Biochemist: The target is an acyl-CoA thioester hydrolase from Opitutae: MLSASVDIRVRYEETDKMGVVYHSNYFIWFEVARVALLDELGCPYSELEKDGFFLPVLKCEASFKLPAVFDDRLKITVRIEKLPVARIEASYVVKRGDILLATGSTQHAFVSVEGRVVRPPDSFLEIAKQYFSD

The starting binder is a nanobody, with each chain numbered sequentially: QVQLVESGGGMVQPGGSLRLSCAASGFPFMFSIMSWVRRAPGKGPEWVSDIIGLSGQTYYADSVKGRFTISRDNAKNTLYLQMNSLKPEDTALYYCVKLGVKGGKPIHSWGQGTQVTVSS

This is the structural model for those sequences.
Amino acid sequence: MLSASVDIRVRYEETDKMGVVYHSNYFIWFEVARVALLDELGCPYSELEKDGFFLPVLKCEASFKLPAVFDDRLKITVRIEKLPVARIEASYVVKRGDILLATGSTQHAFVSVEGRVVRPPDSFLEIAKQYFSD
Amino acid sequence: QVQLVESGGGMVQPGGSLRLSCAASGFPFMFSIMSWVRRAPGKGPEWVSDIIGLSGQTYYADSVKGRFTISRDNAKNTLYLQMNSLKPEDTALYYCVKLGVKGGKPIHSWGQGTQVTVSS
Repeated sequence: MLSASVDIRVRYEETDKMGVVYHSNYFIWFEVARVALLDELGCPYSELEKDGFFLPVLKCEASFKLPAVFDDRLKITVRIEKLPVARIEASYVVKRGDILLATGSTQHAFVSVEGRVVRPPDSFLEIAKQYFSD
Repeated sequence: QVQLVESGGGMVQPGGSLRLSCAASGFPFMFSIMSWVRRAPGKGPEWVSDIIGLSGQTYYADSVKGRFTISRDNAKNTLYLQMNSLKPEDTALYYCVKLGVKGGKPIHSWGQGTQVTVSS
């Protein structure tokens, strides 16, 4: 299993006029966590893009339990439980301390600059396989 | 460099329609999550809608569901907002926003905005 956690301090620009974090910012926080996961693997997203490999979001969902507000201190945890060969399926948990605020999921594939689905780079697969048992 | 240029704003009577456009450049538009956000006079930002790059999956604020439609043309690098059944409370400066991450941090890139005014 692949996993990483990041800390997010909610900024004023992420809140709406009611002081509550609006919907799209959760997808950005999920991306921050994915970027951190790839960094920890030694496969930085920026290096993959230089080599012509992109990981756009193909599908995303979120379930909101409690609102987040300005200056909240959140932990975002990303998990990939299945070996990411054809699809990368990631799940997310957003917490303030022990309090669950939201959960989410995203689906990805490696694509070319033209948007065609491609096989993951061999370097990525070799590293990722180390975190999954036979 | 990211450039976002909104157009299509104007004055319209209640019940009318407008279509906003945002010309995007300087980034891989078809992979990006794009948003519309509006600011009414003297008020803070209000999220309107999101659209996912390749899938085209969309999300709307409750205040605009059923009246507004976000869409994109990835071949033309253009984001759209079709606004129908406009109400005076829709009066605002409408921004095209690119959502992204740079250096491990959230980065939002904003256009200059296009004014929509709904009044009798």

How does it sit?

Structural biologist: Its CDR1 sets Phe31 in a hydrophobic patch around target Phe54, Pro56 and Val111. CDR2 follows the target strand from Leu58 to Cys60, CDR3 covers the helix bearing target Ile28 and Val32, and the framework meets target Lys17 and Tyr22. All structures and outcomes here are computed, not measured.

Biochemist: Is Met30Leu + Val101Ala + Lys105Arg in the nanobody bad news for binding?

Structural biologist: Yes, the prediction is very bad news, so the starting design remains our baseline. Binder Met30 originally rests against target Glu114 and Gly115, while binder Val101 covers target Glu31 and Val32, and binder Lys105 grazes that valine. The candidate cannot be placed reliably, and no single substitution can be blamed.

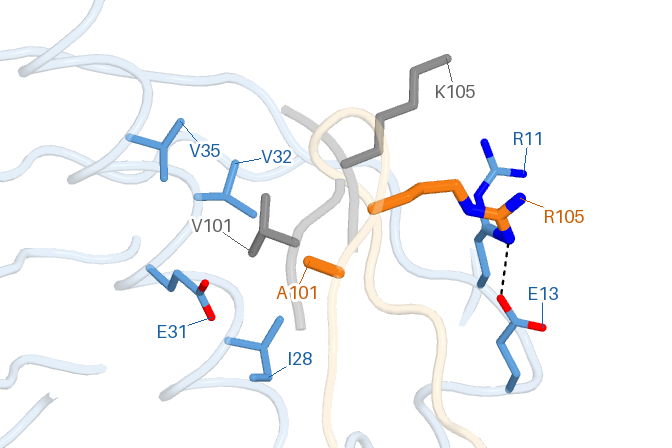
Val101Ala and Lys105Arg near target Glu31 and Val32, with old side chains gray, new ones orange and target residues blue. The close-ups each come from a single predicted structure, whose polar contacts are dashed; the discussion ignores those that don't recur across predictions.

Biochemist: Is binding better after Phe31Trp + Ile52Phe + Gln57Trp, or not?

Structural biologist: No, it's predicted to be worse. Binder Phe52 reaches target Phe27, but binder Tyr59 loses that contact. The tryptophans give up position 31's contact with target Gly115 and position 57's hydrogen bond to the target Cys60 backbone. Added bulk apparently fails to compensate.

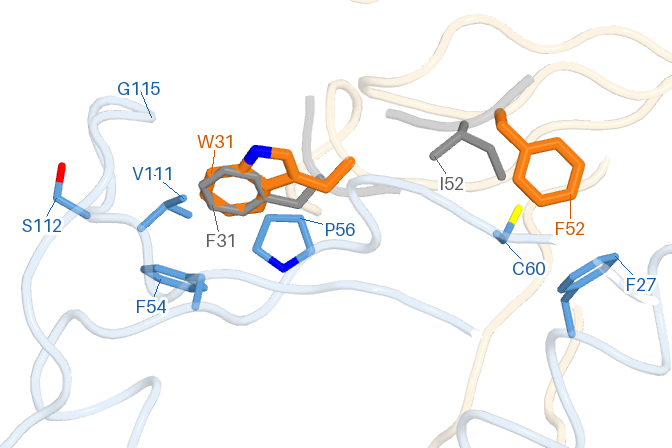
Phe31Trp and Ile52Phe among target Phe27, Phe54, Pro56 and Cys60.

Biochemist: Is the Pro28Ile candidate worth pursuing?

Structural biologist: Yes, it's expected to bind better, and becomes the baseline. The proline has no consistent partner, whereas isoleucine lies against target Phe54, plausibly extending the hydrophobic cluster around binder Phe31. Binder Val37 also gains contact with target Tyr22.

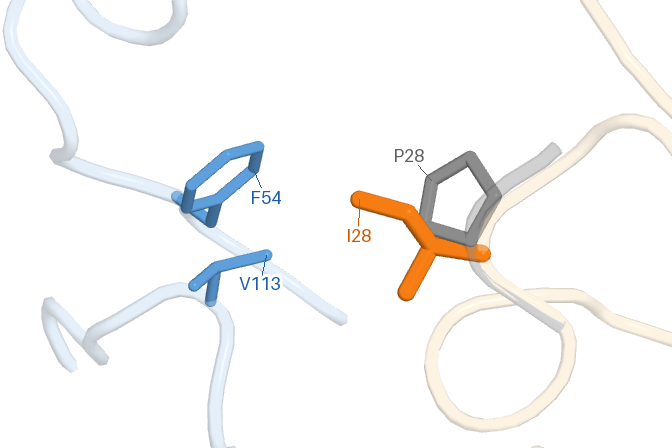
Pro28Ile beside target Phe54 and Val113.

Biochemist: Does Met30Lys leave binding intact?

Structural biologist: No, it impairs predicted binding, so the baseline stands. Lysine trades methionine's packing against target Glu114 and Gly115 for hydrogen bonds to the backbone of target Val113 and Glu114, and binder Val37 leaves target Tyr22. In this setting, the bonds may not repay the lost packing.

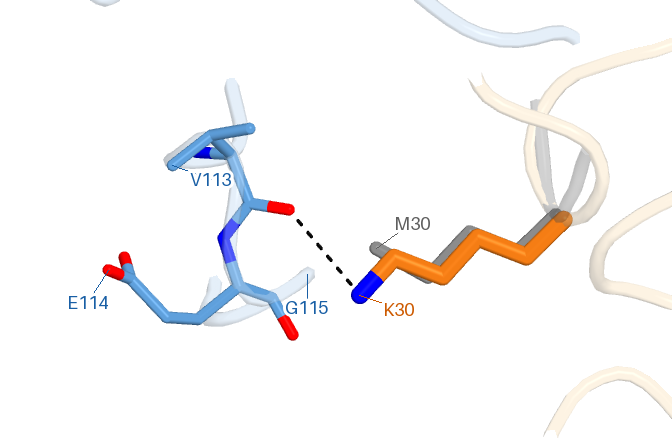
Met30Lys beside target Val113, Glu114 and Gly115.

Biochemist: Is the Leu99His candidate a weaker or stronger partner?

Structural biologist: Neither, as modelled, and it isn't adopted. Leucine touches target Ser24 and Ile28; histidine keeps the isoleucine contact and hydrogen-bonds to the serine. This partly polar spot seems to accept either.

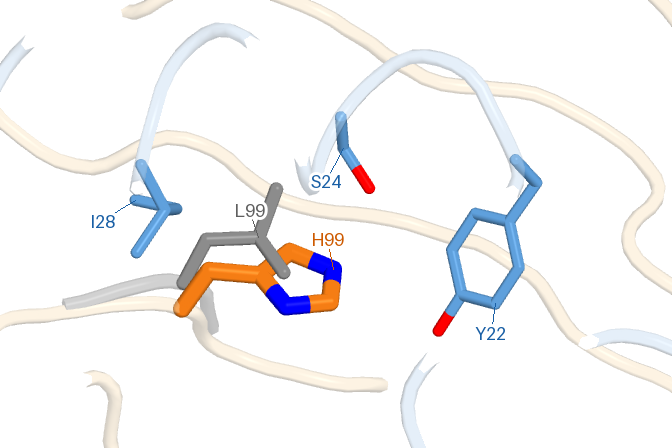
Leu99His near target Tyr22, Ser24 and Ile28.

Biochemist: Suppose someone swaps in Ile33Arg + Asp50Ser + Leu54Asp. Is that an upgrade?

Structural biologist: No, a steep predicted downgrade, with no dependable bound arrangement. In the baseline, binder Ile33 skims target Phe27, binder Asp50 hydrogen-bonds to target His23 and Ser24, and binder Leu54 nestles against target Pro56 and Leu58. Putting charges beside nonpolar surfaces may be costly, as may losing the aspartate.

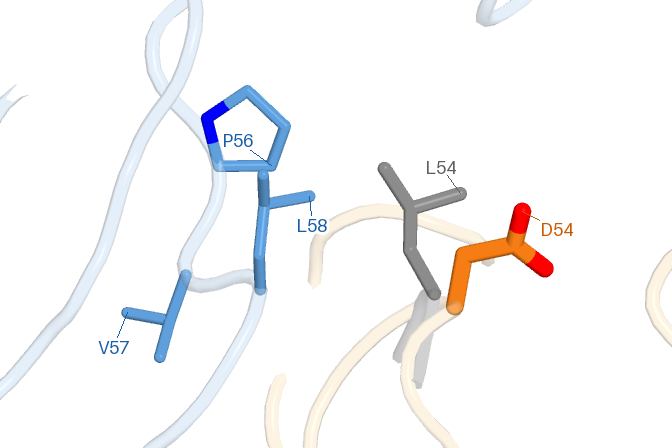
Leu54Asp, laid onto the earlier design's pose, near target Pro56, Val57 and Leu58.

Biochemist: Is Ile33Leu bad news for binding?

Structural biologist: Neither good nor bad in the prediction, so the baseline stays. The side chain goes from grazing target Phe27 to resting on target Ile28, and binder Asp50 gains a hydrogen bond to target Ser24. Lost contacts with target Tyr22, Leu58 and Gly115 may offset those gains.

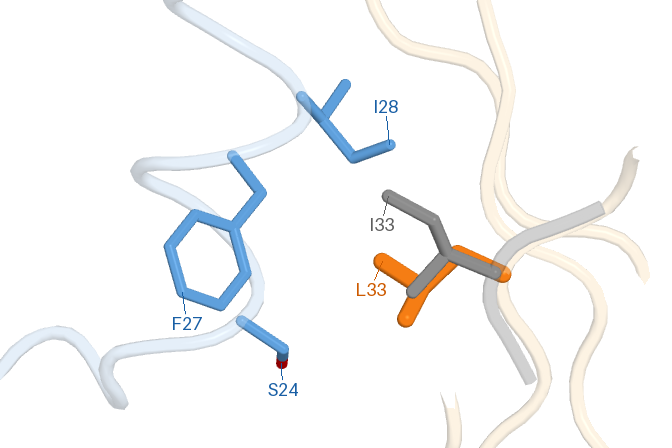
Ile33Leu near target Ser24, Phe27 and Ile28.

Biochemist: Is binding better after Asp50Thr + Leu54Phe + Pro106Ser?

Structural biologist: No, it's computed to be far worse. This alters the aspartate bonded to target His23, the leucine against target Pro56 and Leu58, and the proline covering target Ile28 and Val32. No trustworthy complex emerges to show which matters most.

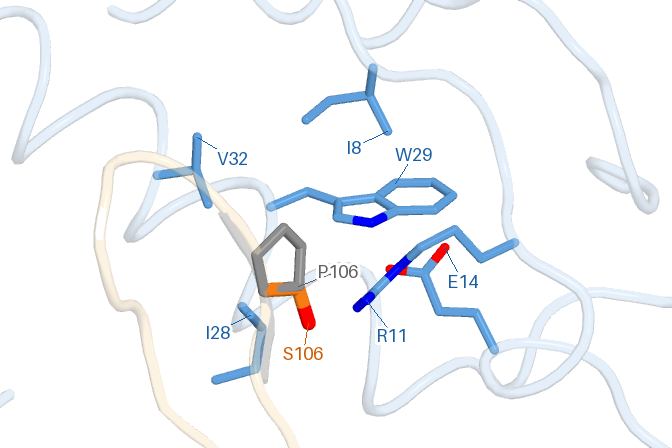
Pro106Ser near target Arg11, Ile28 and Val32.

Biochemist: Is Gln57Met worth pursuing?

Structural biologist: No, it's predicted to bind worse. Glutamine hydrogen-bonds to target Glu61 and the Cys60 backbone, while methionine merely leans on target Lys59. The side chains are similar in length, so the missing amide is the likely cause.

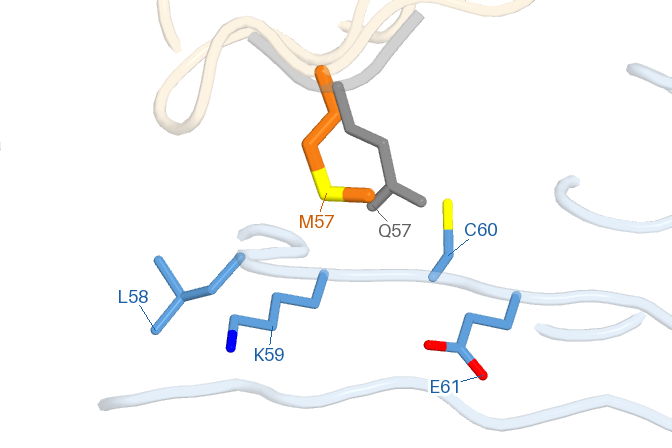
Gln57Met beside target Lys59, Cys60 and Glu61.

Biochemist: Does Phe31Tyr + Ile52Met + Gly104Arg leave binding intact?

Structural biologist: No, it severely impairs modelled binding. Tyrosine bonds to the target Ser112 backbone, methionine shifts from target Val57 to Phe27 and Cys60, and arginine forms a salt bridge with target Asp39. However, position 31 loses target Val113 and Gly115, and binder Pro45 loses its backbone bond to target Lys17. The new contacts seem not to make up for disturbing existing ones.

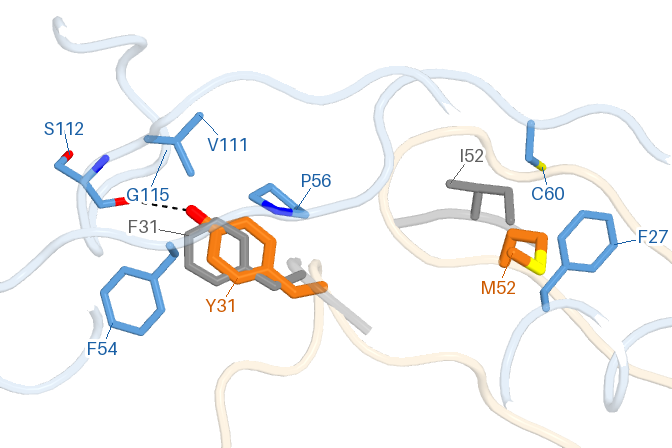
Phe31Tyr and Ile52Met among target Phe27, Phe54, Cys60 and Ser112.

Biochemist: Does Phe31Thr make a weaker or stronger partner?

Structural biologist: Much weaker, it appears from the prediction. Phenylalanine spans target Phe54, Pro56, Val111, Val113 and Gly115, whereas threonine reaches only Pro56 and is probably too small and polar for the patch. Binder Asp50 also loses its bond to target His23.

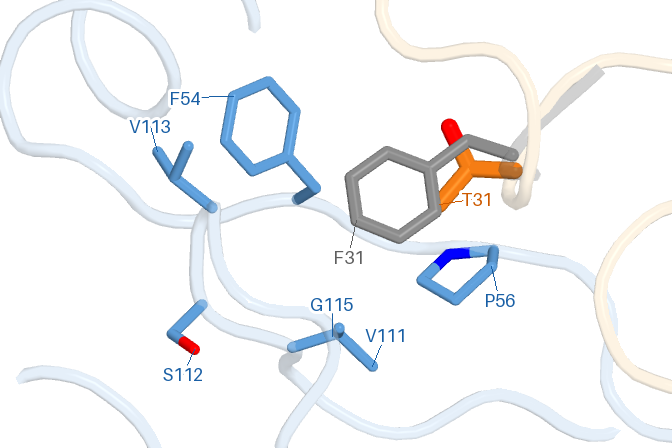
Phe31Thr among target Phe54, Pro56, Val111 and Val113.

Biochemist: Would swapping in His108Leu be an upgrade?

Structural biologist: No, a computed downgrade. Histidine hydrogen-bonds to target Asn25. Leucine's side chain cannot, and only brushes target Glu13 and Ile28, apparently offering little in exchange.

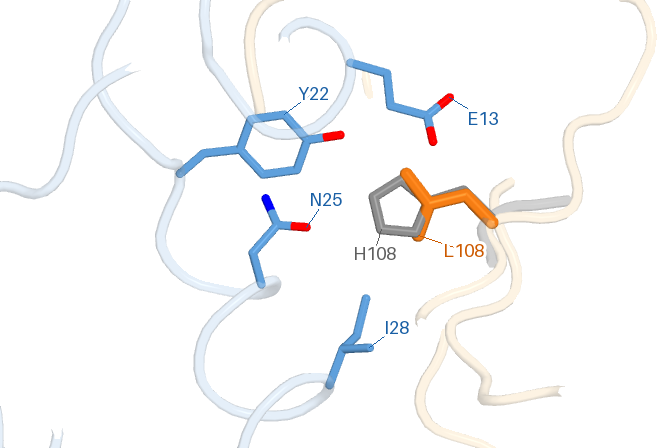
His108Leu near target Glu13, Asn25 and Ile28.

Biochemist: Is Met30Lys + Ile33Leu + Leu99His bad news for binding?

Structural biologist: No, the prediction is good news, and all three join Pro28Ile in the baseline. Lysine bonds to the backbone of target Val113 and Glu114 while retaining methionine's packing against Glu114. Leucine reaches target Ile28, and histidine preserves contact with target Ser24 and Ile28. Binder Ser35, Trp47 and Asp50 gain hydrogen bonds to target Ser24. None of these substitutions helps alone, so they seem to cooperate, perhaps by settling the binder around that serine.

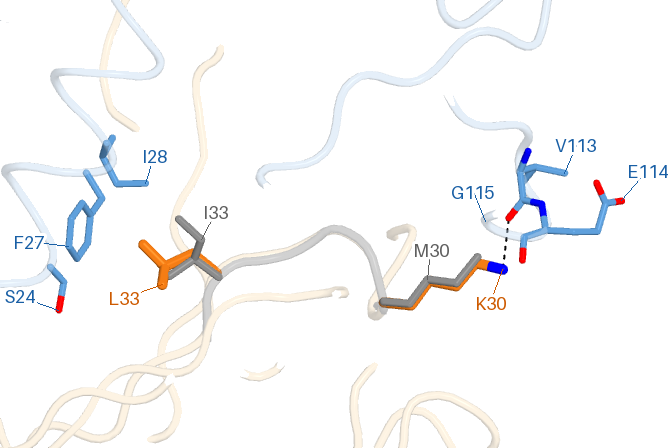
Met30Lys and Ile33Leu with target Ser24, Ile28, Val113 and Glu114.

Biochemist: Is binding better after Pro106Asp, or not?

Structural biologist: No, it's expected to be far worse, and the candidate's placement is uncertain. Proline fits against target Ile8, Ile28 and Val32, with its backbone bonded to target Arg11. Aspartate would presumably bring charge into that hydrophobic site and loosen the loop.

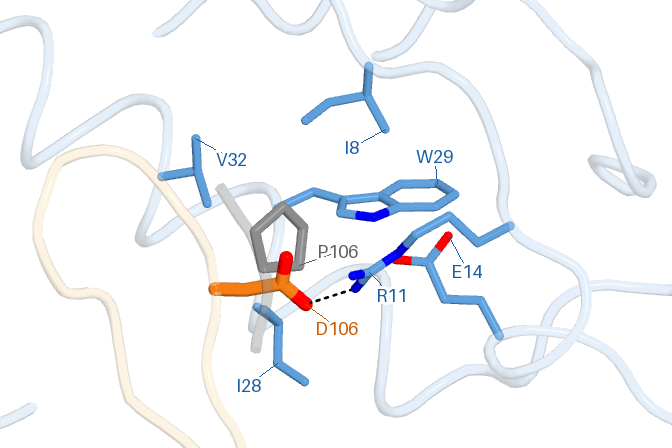
Pro106Asp among target Ile8, Arg11, Ile28 and Val32.

Biochemist: Is the reversion Leu33Ile worth pursuing?

Structural biologist: No, predicted binding is far worse. Isoleucine leaves target Ile28 for a glancing contact with target Phe27, and binder Ser35 and Trp47 lose their bonds to target Ser24. This isolates binder Leu33: neutral earlier, it matters greatly alongside Lys30 and His99.

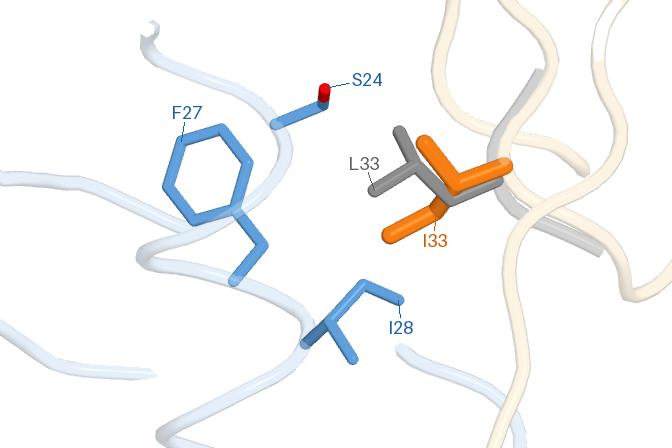
Leu33Ile near target Ser24, Phe27 and Ile28.

Biochemist: Does Gln57Glu leave binding intact?

Structural biologist: No, it sharply impairs computed binding. Glutamate touches target Cys60 but loses the hydrogen bond to its backbone, possibly because a carboxylate cannot donate one as an amide can. Bonds to target His23 and Ser24 disappear elsewhere too.

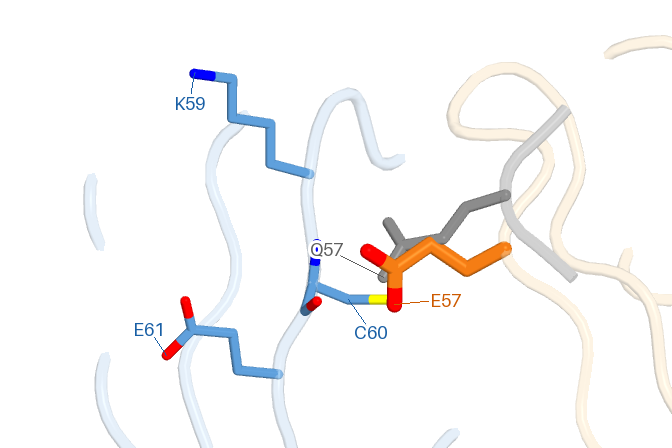
Gln57Glu beside target Lys59, Cys60 and Glu61.

Biochemist: Is the Ile28Val + Ser55Val + Val101Lys candidate a weaker or stronger partner?

Structural biologist: Far weaker, as modelled. The baseline residues meet target Phe54, target Leu58, and the target helix at Glu31, Val32 and Val35, respectively. Lysine might suit those valines poorly, but without a credible complex the cause stays unresolved.

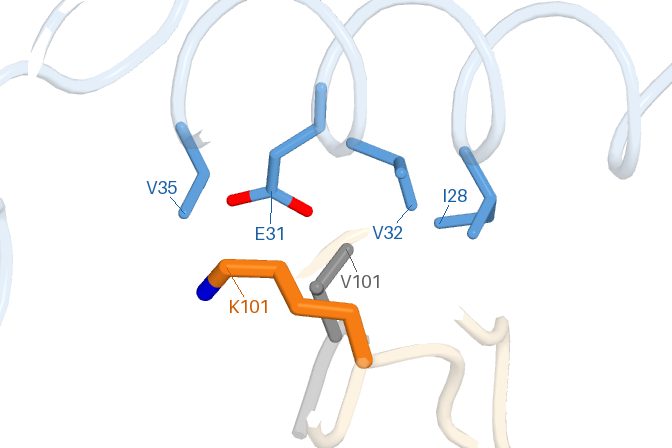
Val101Lys near target Glu31, Val32 and Val35.

Biochemist: Suppose someone swaps in Ser55Asn. Is that an upgrade?

Structural biologist: Yes, a predicted upgrade, and it is kept. The baseline serine simply touches target Leu58, while asparagine hydrogen-bonds to its backbone. Binder Leu54 gains a backbone bond with target Val57, suggesting that CDR2 lies more snugly along the strand. Binder Ile52 and His99 pick up target Phe27 and Tyr22, respectively, though binder Val101 loses target Val35.

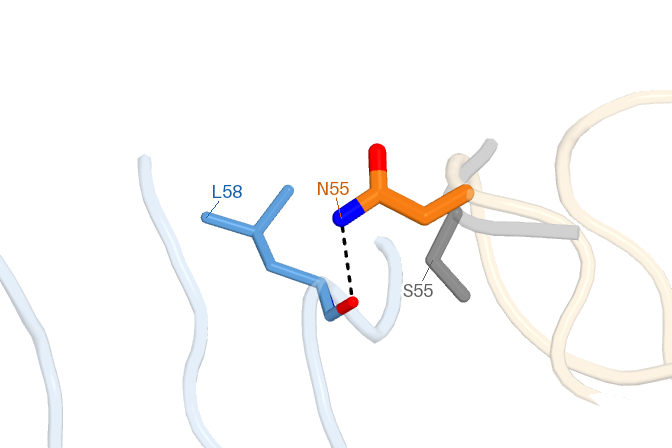
Ser55Asn beside target Leu58.

Biochemist: Which design is best overall?

Structural biologist: The one carrying Pro28Ile + Met30Lys + Ile33Leu + Ser55Asn + Leu99His: QVQLVESGGGMVQPGGSLRLSCAASGFIFKFSLMSWVRRAPGKGPEWVSDIIGLNGQTYYADSVKGRFTISRDNAKNTLYLQMNSLKPEDTALYYCVKHGVKGGKPIHSWGQGTQVTVSS

It is predicted to bind far better than the start, with a confidently modelled interface.

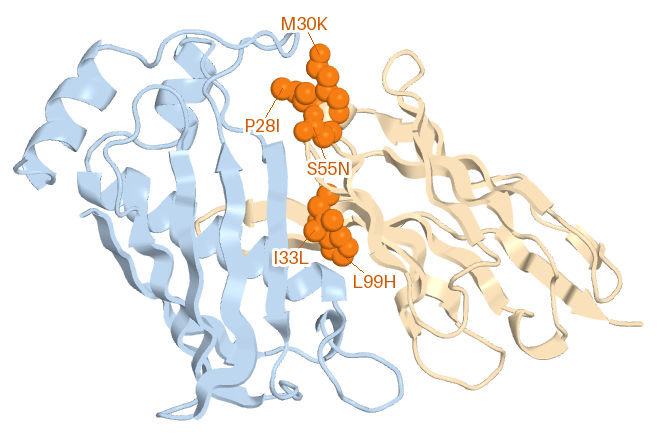
The whole final complex, with the target pale blue, the binder pale orange and side chains that differ from the start as orange spheres.

Biochemist: So what does this target want from a binder?

Structural biologist: The predictions favor well-fitted hydrophobic side chains: binder Phe31 and Ile28 at the target Phe54 patch, and binder Pro106 against the target helix. Binder Leu54 and Val101 supply similar packing, though no candidate changes either alone.

They also favor specific polar partners: the amides of binder Asn55 and Gln57 along the target strand's backbone, histidine over leucine at binder position 108, and binder Ser35, Trp47 and Asp50 around target Ser24. That network appears when binder Leu33 accompanies Lys30 and His99, so those three are best kept together.

They argue against a small polar residue at binder position 31, aspartate at 106, and giving up the amide at 57. Extra bulk or a new salt bridge is no assurance of better predicted binding when established contacts are lost along the way.